# Editing an antibody Fv against a bacterial GIY-YIG domain-containing protein

Target sequence: MVWSLYILRCGDGTLYTGVATDVARRLGEHQAQGPKAAKYVRGRAPLELVHTREVGTRSEALKEEWRIKRLSRAQKEALLLV

Starting Fv: VH: EVQLQQSGGELAKPGASVKMSCKSSGYFDLLLQIHWAKQAAGAGLEWIGYIMPEAGNEAYNAAFKGKATLAADKSSSTAYMAAAALTSEDSAVYYCARNKGGLLAYWGQGTTLTVSS VL: DVLMTQAPLTLPVSLGDQASISCRSSQALNLGSLNNYLEWYLQKPGQSPALLIYKASNRASGVPDRFSGSGSGTDFTLKISRVEAEDLGVYYCFQRLFFQKTFGGGTKLEIK

Predicted structure:
Amino acid sequence: MVWSLYILRCGDGTLYTGVATDVARRLGEHQAQGPKAAKYVRGRAPLELVHTREVGTRSEALKEEWRIKRLSRAQKEALLLV
Amino acid sequence: EVQLQQSGGELAKPGASVKMSCKSSGYFDLLLQIHWAKQAAGAGLEWIGYIMPEAGNEAYNAAFKGKATLAADKSSSTAYMAAAALTSEDSAVYYCARNKGGLLAYWGQGTTLTVSS
Amino acid sequence: DVLMTQAPLTLPVSLGDQASISCRSSQALNLGSLNNYLEWYLQKPGQSPALLIYKASNRASGVPDRFSGSGSGTDFTLKISRVEAEDLGVYYCFQRLFFQKTFGGGTKLEIK
């Protein structure tokens, strides 16, 4: 089972980083703005998927998520495709 | 090379509905977006919205909510835009565009919609 | 919505002139970033729009170096150093930072 990292742009312009085995399903959960949505993104709709990539195991994905969350906004922007 | 083929021109009466298509070469990946824009005669481009067929995500210009509906068929790599309750103000050329990263890099040839009196 | 205002509406030129087109946004297009999420598109007569400049200042593949983009935040400029006949058409700025994407009203570059 392959874990992916993804980044959302929120309605307030901030970036949210997460990991999932199924990014499309997870995005749908966030967009629904219900109990399955991450606390950070609740109230920050609309959400736009701006980056995703496969990482590997759950452990590898969580390590990468932690690394990305520590980056400055400028550094996160450098990860986004053009 | 990505190519977008749009459906042919449409003639419609006021009150009718239309559905136009935009077939993309290649496959749809998770980040792929198909955007739509309207250009009335002698007017500029107006962004309508996009659909991400694989992600199941859509975005609409508020001015087109309730007017335009975006859809896609992943098996045929085709995106659709439907418009209902047509008036003469809906007469325009409609373009589709496919992203490359964040950029609208590939554009279709346009579909002309004419709504008669 | 982010309002995108272009000036001039129509820009008459002679071939070989320099041309300058302005685009202003109602909100900053760099929101906490060094990147400005503004593109320029050219629609030549009878054609679909085509990407010209991305992220305010980067030329798309195949675009001649007589085209240059500049600006940041809310004020952006497209310059053509020596206008050629193939440059005629309508130029649109476009912002993609916010969820609702917005085109400018367009600037028609035409022969005097």
């Amino acid at each position: 089972m392959v874990w992916s990292l993804y980044i959302l742009r929120c309605g307030d312009g901030t970036l949210y980083t997460g990991v999932a085995t199924d990014v499309a399903r997870r995005l749908g959960e966030h967009q629904a703005q219900g109990p399955k949505a991450a606390k950070y993104v609740r109230g920050r709709a609309p959400l736009e998927l701006v980056h995703t990539r496969e990482v590997g195991t759950r452990s590898e994905a969580l390590k990468e998520e932690w690394r990305i969350k520590r980056l400055s906004r400028a550094q996160k922007e450098a990860l986004l495709l053009v | 090379e990505v190519q977008l083929q749009q459906s042919g021109g449409e003639l419609a009466k006021p009150g009718a509905s239309v559905k136009m298509s935009c077939k993309s070469s290649g496959y749809f990946d998770l980040l792929l977006q198909i955007h739509w824009a309207k250009q009335a005669a002698g007017a500029g481009l107006e962004w309508i919205g996009y659909i991400m067929p694989e992600a199941g995500n859509e975005a609409y210009n508020a001015a087109f909510k309730g007017k335009a509906t975006l859809a896609a068929d992943k098996s045929s790599s085709t995106a659709y835009m439907a418009a209902a309750a047509l008036t003469s103000e809906d007469s325009a050329v409609y373009y589709c565009a496919r992203n490359k990263g964040g950029l609208l890099a590939y554009w279709g040839q346009g579909t002309t919609l004419t709504v008669s009196s | 919505d982010v309002l995108m205002t272009q000036a001039p509406l129509t820009l008459p030129v002679s071939l070989g002139d320099q041309a300058s087109i302005s685009c202003r946004s109602s909100q900053a297009l760099n929101l906490g970033s060094l990147n400005n999420y503004l593109e320029w598109y050219l629609q030549k007569p009878g054609q679909s729009p085509a990407l010209l400049i991305y992220k305010a200042s980067n030329r798309a593949s195949g675009v001649p170096d007589r085209f240059s983009g500049s600006g940041s935040g809310t004020d952006f400029t497209l310059k053509i150093s020596r206008v050629e006949a193939e440059d005629l058409g309508v130029y649109y700025c476009f912002q993609r930072l916010f969820f609702q994407k917005t085109f400018g009203g367009g600037t028609k570059l035409e022969i005097k």

Numbering is sequential along each chain. Binder residues carry VH or VL, and all others belong to the target. The structures and outcomes are model predictions, so experiments might show something different.

At the starting site, VH meets the strand running from E48 to T52 and the helix bearing V23, L27 and Q31. VL reaches G13, P46, E48, R73 and E77, and both chains touch the terminal V82. Each variant is compared with the template, the best design so far.

## VH A55E and VL Y54H

For VH A55E with VL Y54H, the model expects binding to fall sharply. VH A55 only grazes A24 and L27, while VL Y54 rests against V82. The variant cannot be placed reliably, so its contacts offer no explanation, and neither edit is kept.

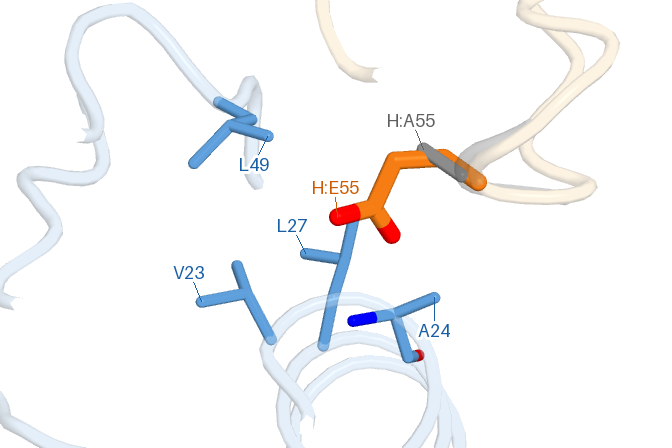
VH A55E is superimposed on the template near V23, A24, L27 and L49, with the old side chain gray, the new one orange and target residues blue. These views use one predicted model apiece and draw its polar contacts as dashes; the discussion ignores those that don't recur across predictions.

## VH M52N/A55V/G101Y

The affinity prediction for VH M52N/A55V/G101Y points steeply down. In the template, VH M52 lies against L49, VH A55 skims the helix and VH G101 brushes L81. Asparagine may suit L49 less than methionine does, but the variant's placement is too uncertain to tell. The template stays.

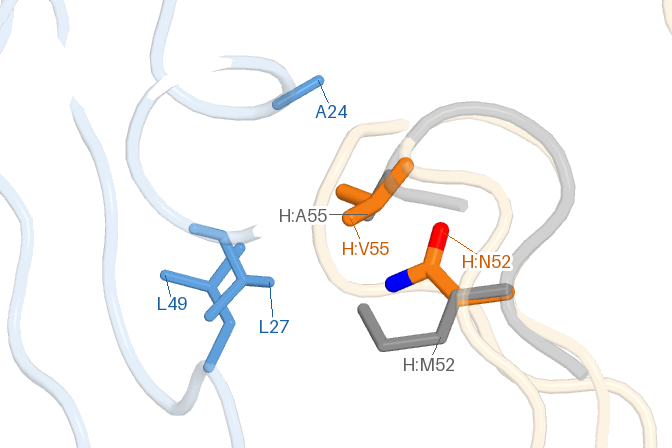
VH A55V and VH M52N are shown with A24, L27 and L49.

## VL L31M/L34G

Taken together, VL L31M/L34G appear to favor binding in the model. VL L31 touches G13 and makes a backbone hydrogen bond to R73, whereas the more flexible methionine spreads across G13, T14 and R73. VL 34 has no lasting contact either way. VL N35 and VH Q33 gain hydrogen bonds to E77 and E48, respectively, though VL S33 leaves E77. Both edits enter the template, their contributions unseparated.

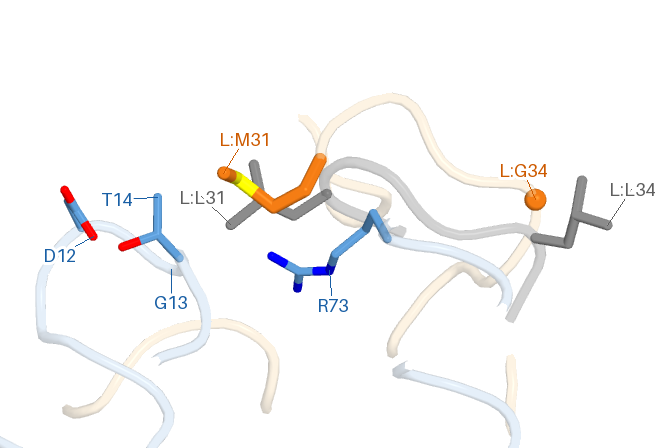
VL L31M/L34G is shown with D12, G13, T14 and R73.

## VL K101W

The VL K101W variant seems, by prediction, to bind far less strongly than the template. The lysine forms a salt bridge with E48, which tryptophan cannot do, and the model finds no dependable arrangement for the variant. Leaving E48 without a positive partner is a plausible cause. The edit is dropped.

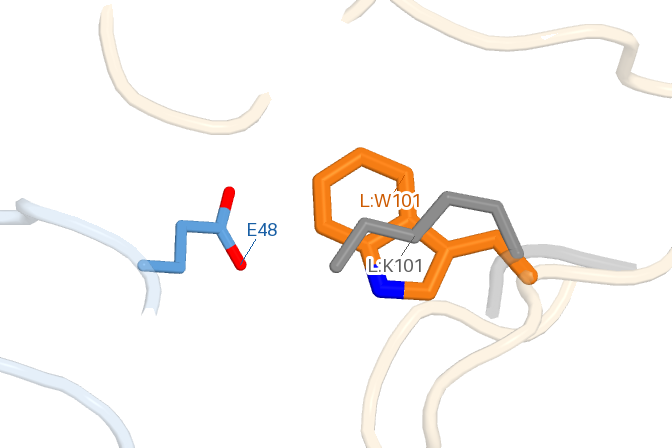
VL K101W is superimposed on the template beside E48.

## VH Y50K

Per the model, VH Y50K probably lowers affinity. The tyrosine leans on E48, and the lysine forms a salt bridge with it. However, VH N57 loses L27, and VH G102 and VL Y54 lose V82. With VL K101 already pairing with E48, extra charge may not repay the lost packing. The tyrosine stays.

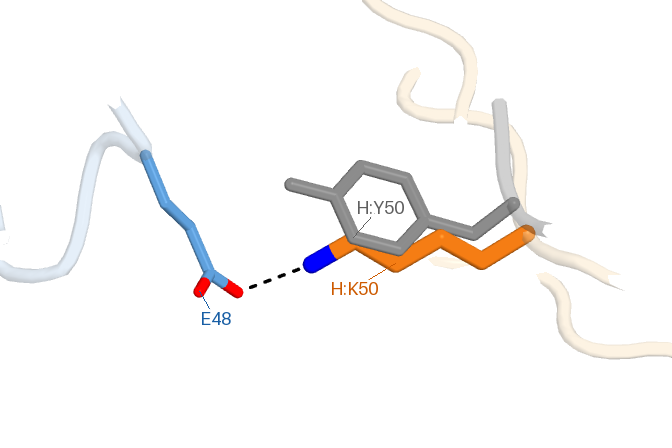
VH Y50K is shown with E48.

## VH N57Q

Predicted affinity for VH N57Q goes up. Both amides touch L27, but the longer glutamine trades a hydrogen bond to Q31 for one to the L47 backbone. VH Y50 also gains a hydrogen bond to E48. The extra reach may seat this loop better against the strand, and the edit is carried forward.

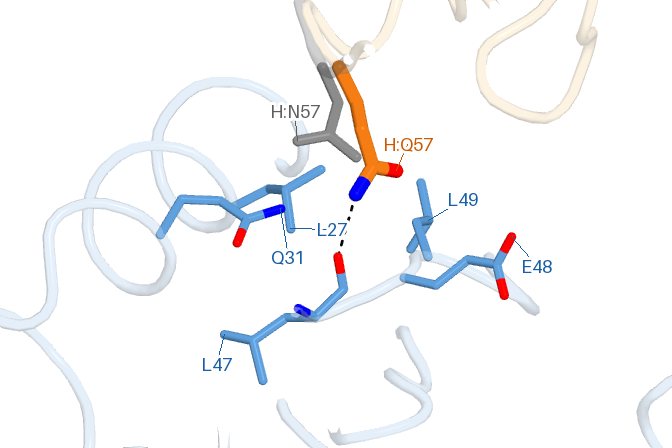
VH N57Q is shown with L27, Q31, L47, E48 and L49.

## VH G101R and VL G32T/R96D

For VH G101R with VL G32T/R96D, the model expects a large drop in binding. The original residues make only glancing contacts around R9, R73 and V82. The variant docks differently: VH R101 meets E54, VL T32 meets E64, I68 and L79, and the VL D96 backbone bonds to R53. No single edit can be blamed for the move, and the template stands.

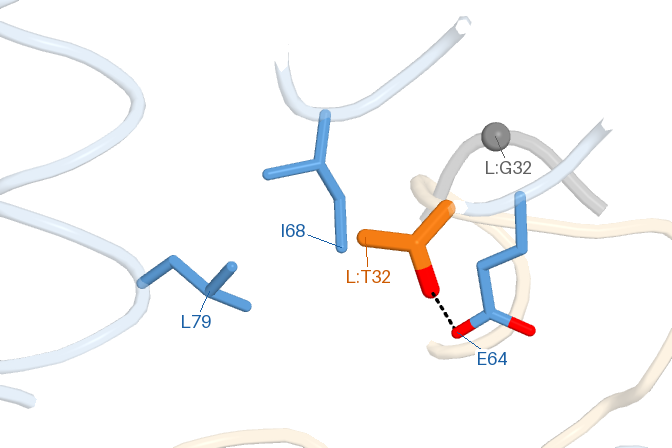
VL G32T is shown with E64, I68 and L79, the two designs superimposed.

## VH Q33K/G101K and VL K101W

The affinity prediction for VH Q33K/G101K with VL K101W points up. Where VH Q33 only brushes E48, the lysine forms a salt bridge with it and a hydrogen bond to the L49 backbone. VH K101 settles against V82, which the glycine hardly reaches. VL W101 gives up the old salt bridge and lies against E48.

This tryptophan fares badly alone, so the likely lesson is that VH K33 takes over the charge pairing. All three edits are kept, although the pose now brings VL R96 near the like-charged R9.

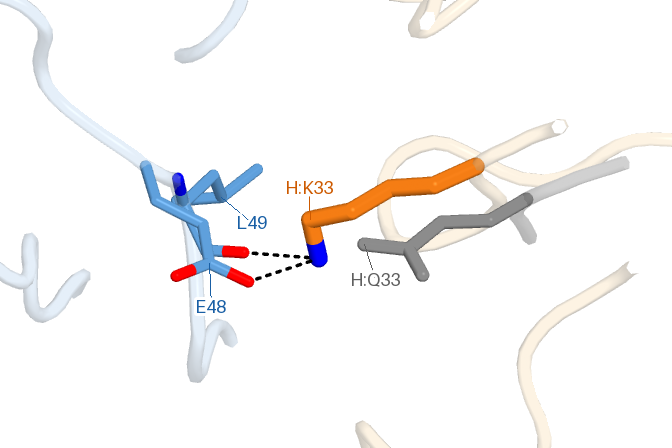
VH Q33K is shown with E48 and L49.

## VL S33A

On its own, VL S33A appears to disfavor binding in the model. The serine touches A74 and hydrogen-bonds to E77, while alanine holds no steady contact. The hydroxyl probably anchors the loop to this helix, and the serine is retained.

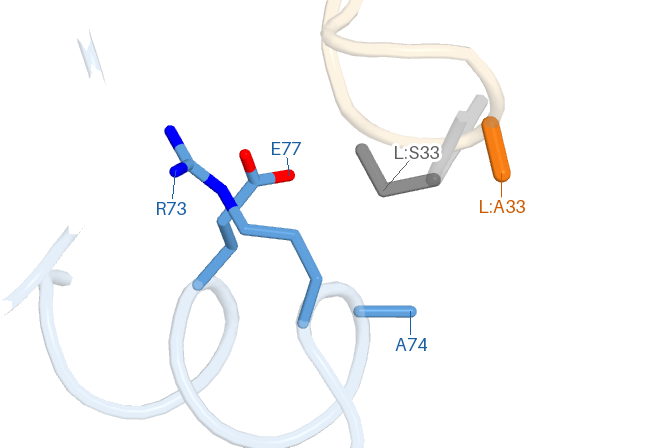
VL S33A is shown with R73, A74 and E77.

## VH M52H/A59P and VL F98Y

The variant with VH M52H/A59P and VL F98Y is predicted to bind less strongly than the template. Each position keeps its partner: L49, P46 and D12, respectively. VL Y37 even gains a hydrogen bond to R73, so the contacts do not explain the decline. The edits are discarded.

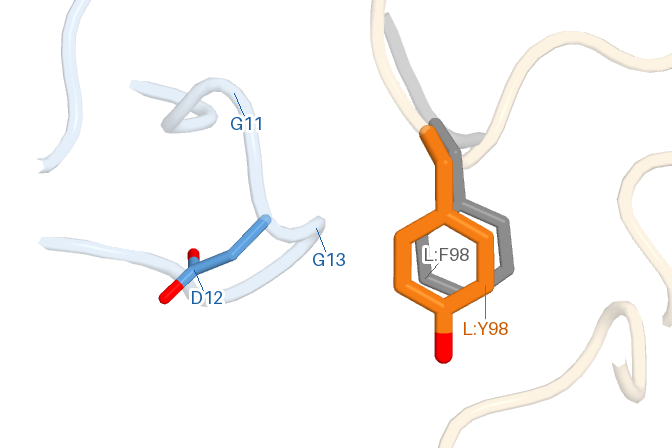
VL F98Y is shown with G11, D12 and G13.

## VH G102L

Per the model, VH G102L probably boosts affinity. The glycine has no stable contact in the template, whereas leucine nestles against V50, L80 and V82, apparently filling an unused hydrophobic patch. VH M52 shifts from L49 to L27, VL Y37 bonds to R73, and the VL R96 backbone bonds to R9. The leucine joins the template.

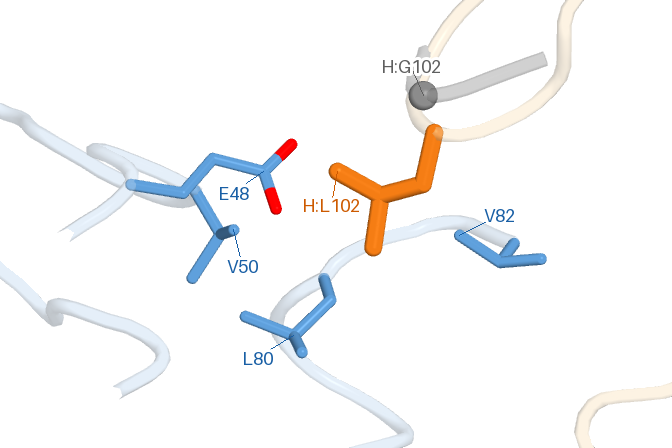
VH G102L is shown with E48, V50, L80 and V82.

## VH L31P/Y50Q and VL M31Q

Predicted affinity for VH L31P/Y50Q with VL M31Q goes down steeply. In the template, VH L31 covers L49 through T52, VH Y50 flanks E48, and VL M31 spans G13, T14 and R73. The variant has no trustworthy binding geometry. Disturbing all this packing at once may be too much, and the template is unchanged.

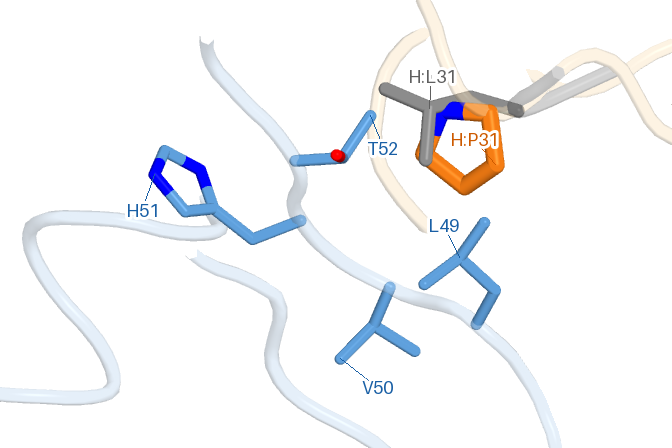
VH L31P is shown with L49, V50, H51 and T52.

## VL F99S

For VL F99S, the model expects binding to fall. Serine keeps the backbone hydrogen bond with G11 and still touches G11 and P46, but VL Y37 loses its bond to R73. The larger ring presumably covers this surface better, so phenylalanine stays.

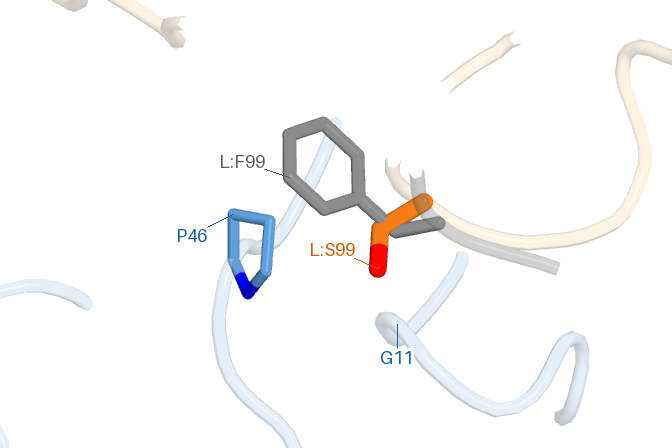
VL F99S is shown with G11 and P46.

## VL K55Y

The affinity prediction for VL K55Y is roughly flat. The lysine touches V82 and hydrogen-bonds to its backbone, while tyrosine rests on L81 instead. The exchange seems about even, and the template keeps lysine.

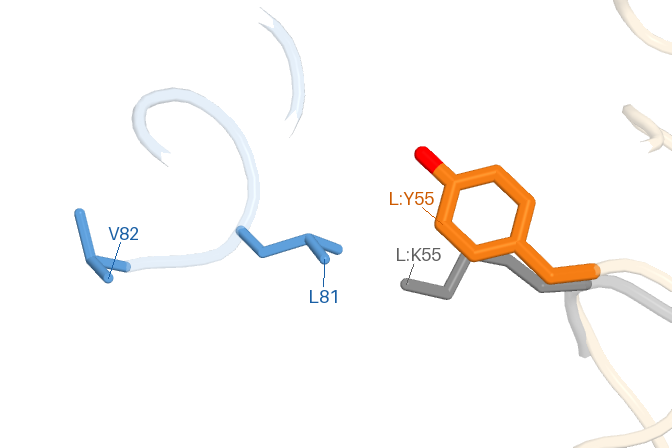
VL K55Y is shown with L81 and V82.

## VL R96H

By itself, VL R96H appears to favor binding in the model. Arginine bonds to R9 through its backbone but puts two positive charges close together. Histidine, usually neutral, keeps that bond and adds another to R9, probably also easing the repulsion. Nearby, VH L102 and VL K55 shift toward L81. The edit is kept.

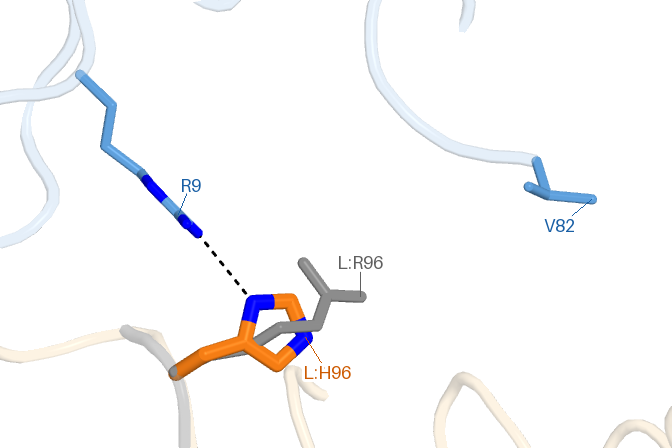
VL R96H is shown with R9 and V82.

## The resulting design

The best design overall carries VH Q33K/N57Q/G101K/G102L and VL L31M/L34G/R96H/K101W. Its interface is confidently modelled, and its predicted binding is far better than that of the starting Fv.

Final Fv: VH: EVQLQQSGGELAKPGASVKMSCKSSGYFDLLLKIHWAKQAAGAGLEWIGYIMPEAGQEAYNAAFKGKATLAADKSSSTAYMAAAALTSEDSAVYYCARNKKLLLAYWGQGTTLTVSS VL: DVLMTQAPLTLPVSLGDQASISCRSSQALNMGSGNNYLEWYLQKPGQSPALLIYKASNRASGVPDRFSGSGSGTDFTLKISRVEAEDLGVYYCFQHLFFQWTFGGGTKLEIK

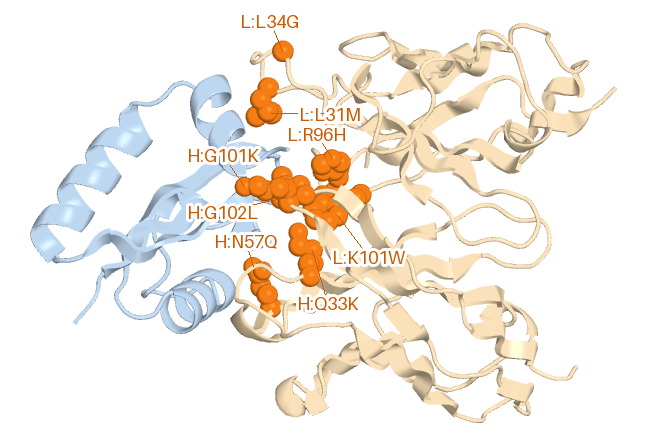
The whole final complex is shown with the target pale blue, the binder pale orange and side chains that differ from the start as orange spheres.

## What this target wants from a binder

The predictions favor a positive partner for E48, here VH K33, with aromatic neighbors at VH 50 and VL 101. They favor nonpolar side chains along the adjoining strand and the target's tail: VH L30, L31 and M52 around L49, and VH L102 and L103 over V50, L81 and V82. At VH 57, glutamine is preferred to asparagine beside L27.

VL S33, N35 and Y37 supply hydrogen-bonding groups for E77, while VL M31 covers T14 and R73. The predictions also favor an aromatic ring at VL 99, against G11 and P46, and a largely neutral polar side chain at VL 96, beside R9.

They argue against leaving E48 without a countercharge, trading VH Y50 for another lysine, placing positive charge near R9, or stripping the VL S33 hydroxyl or the VL F99 ring.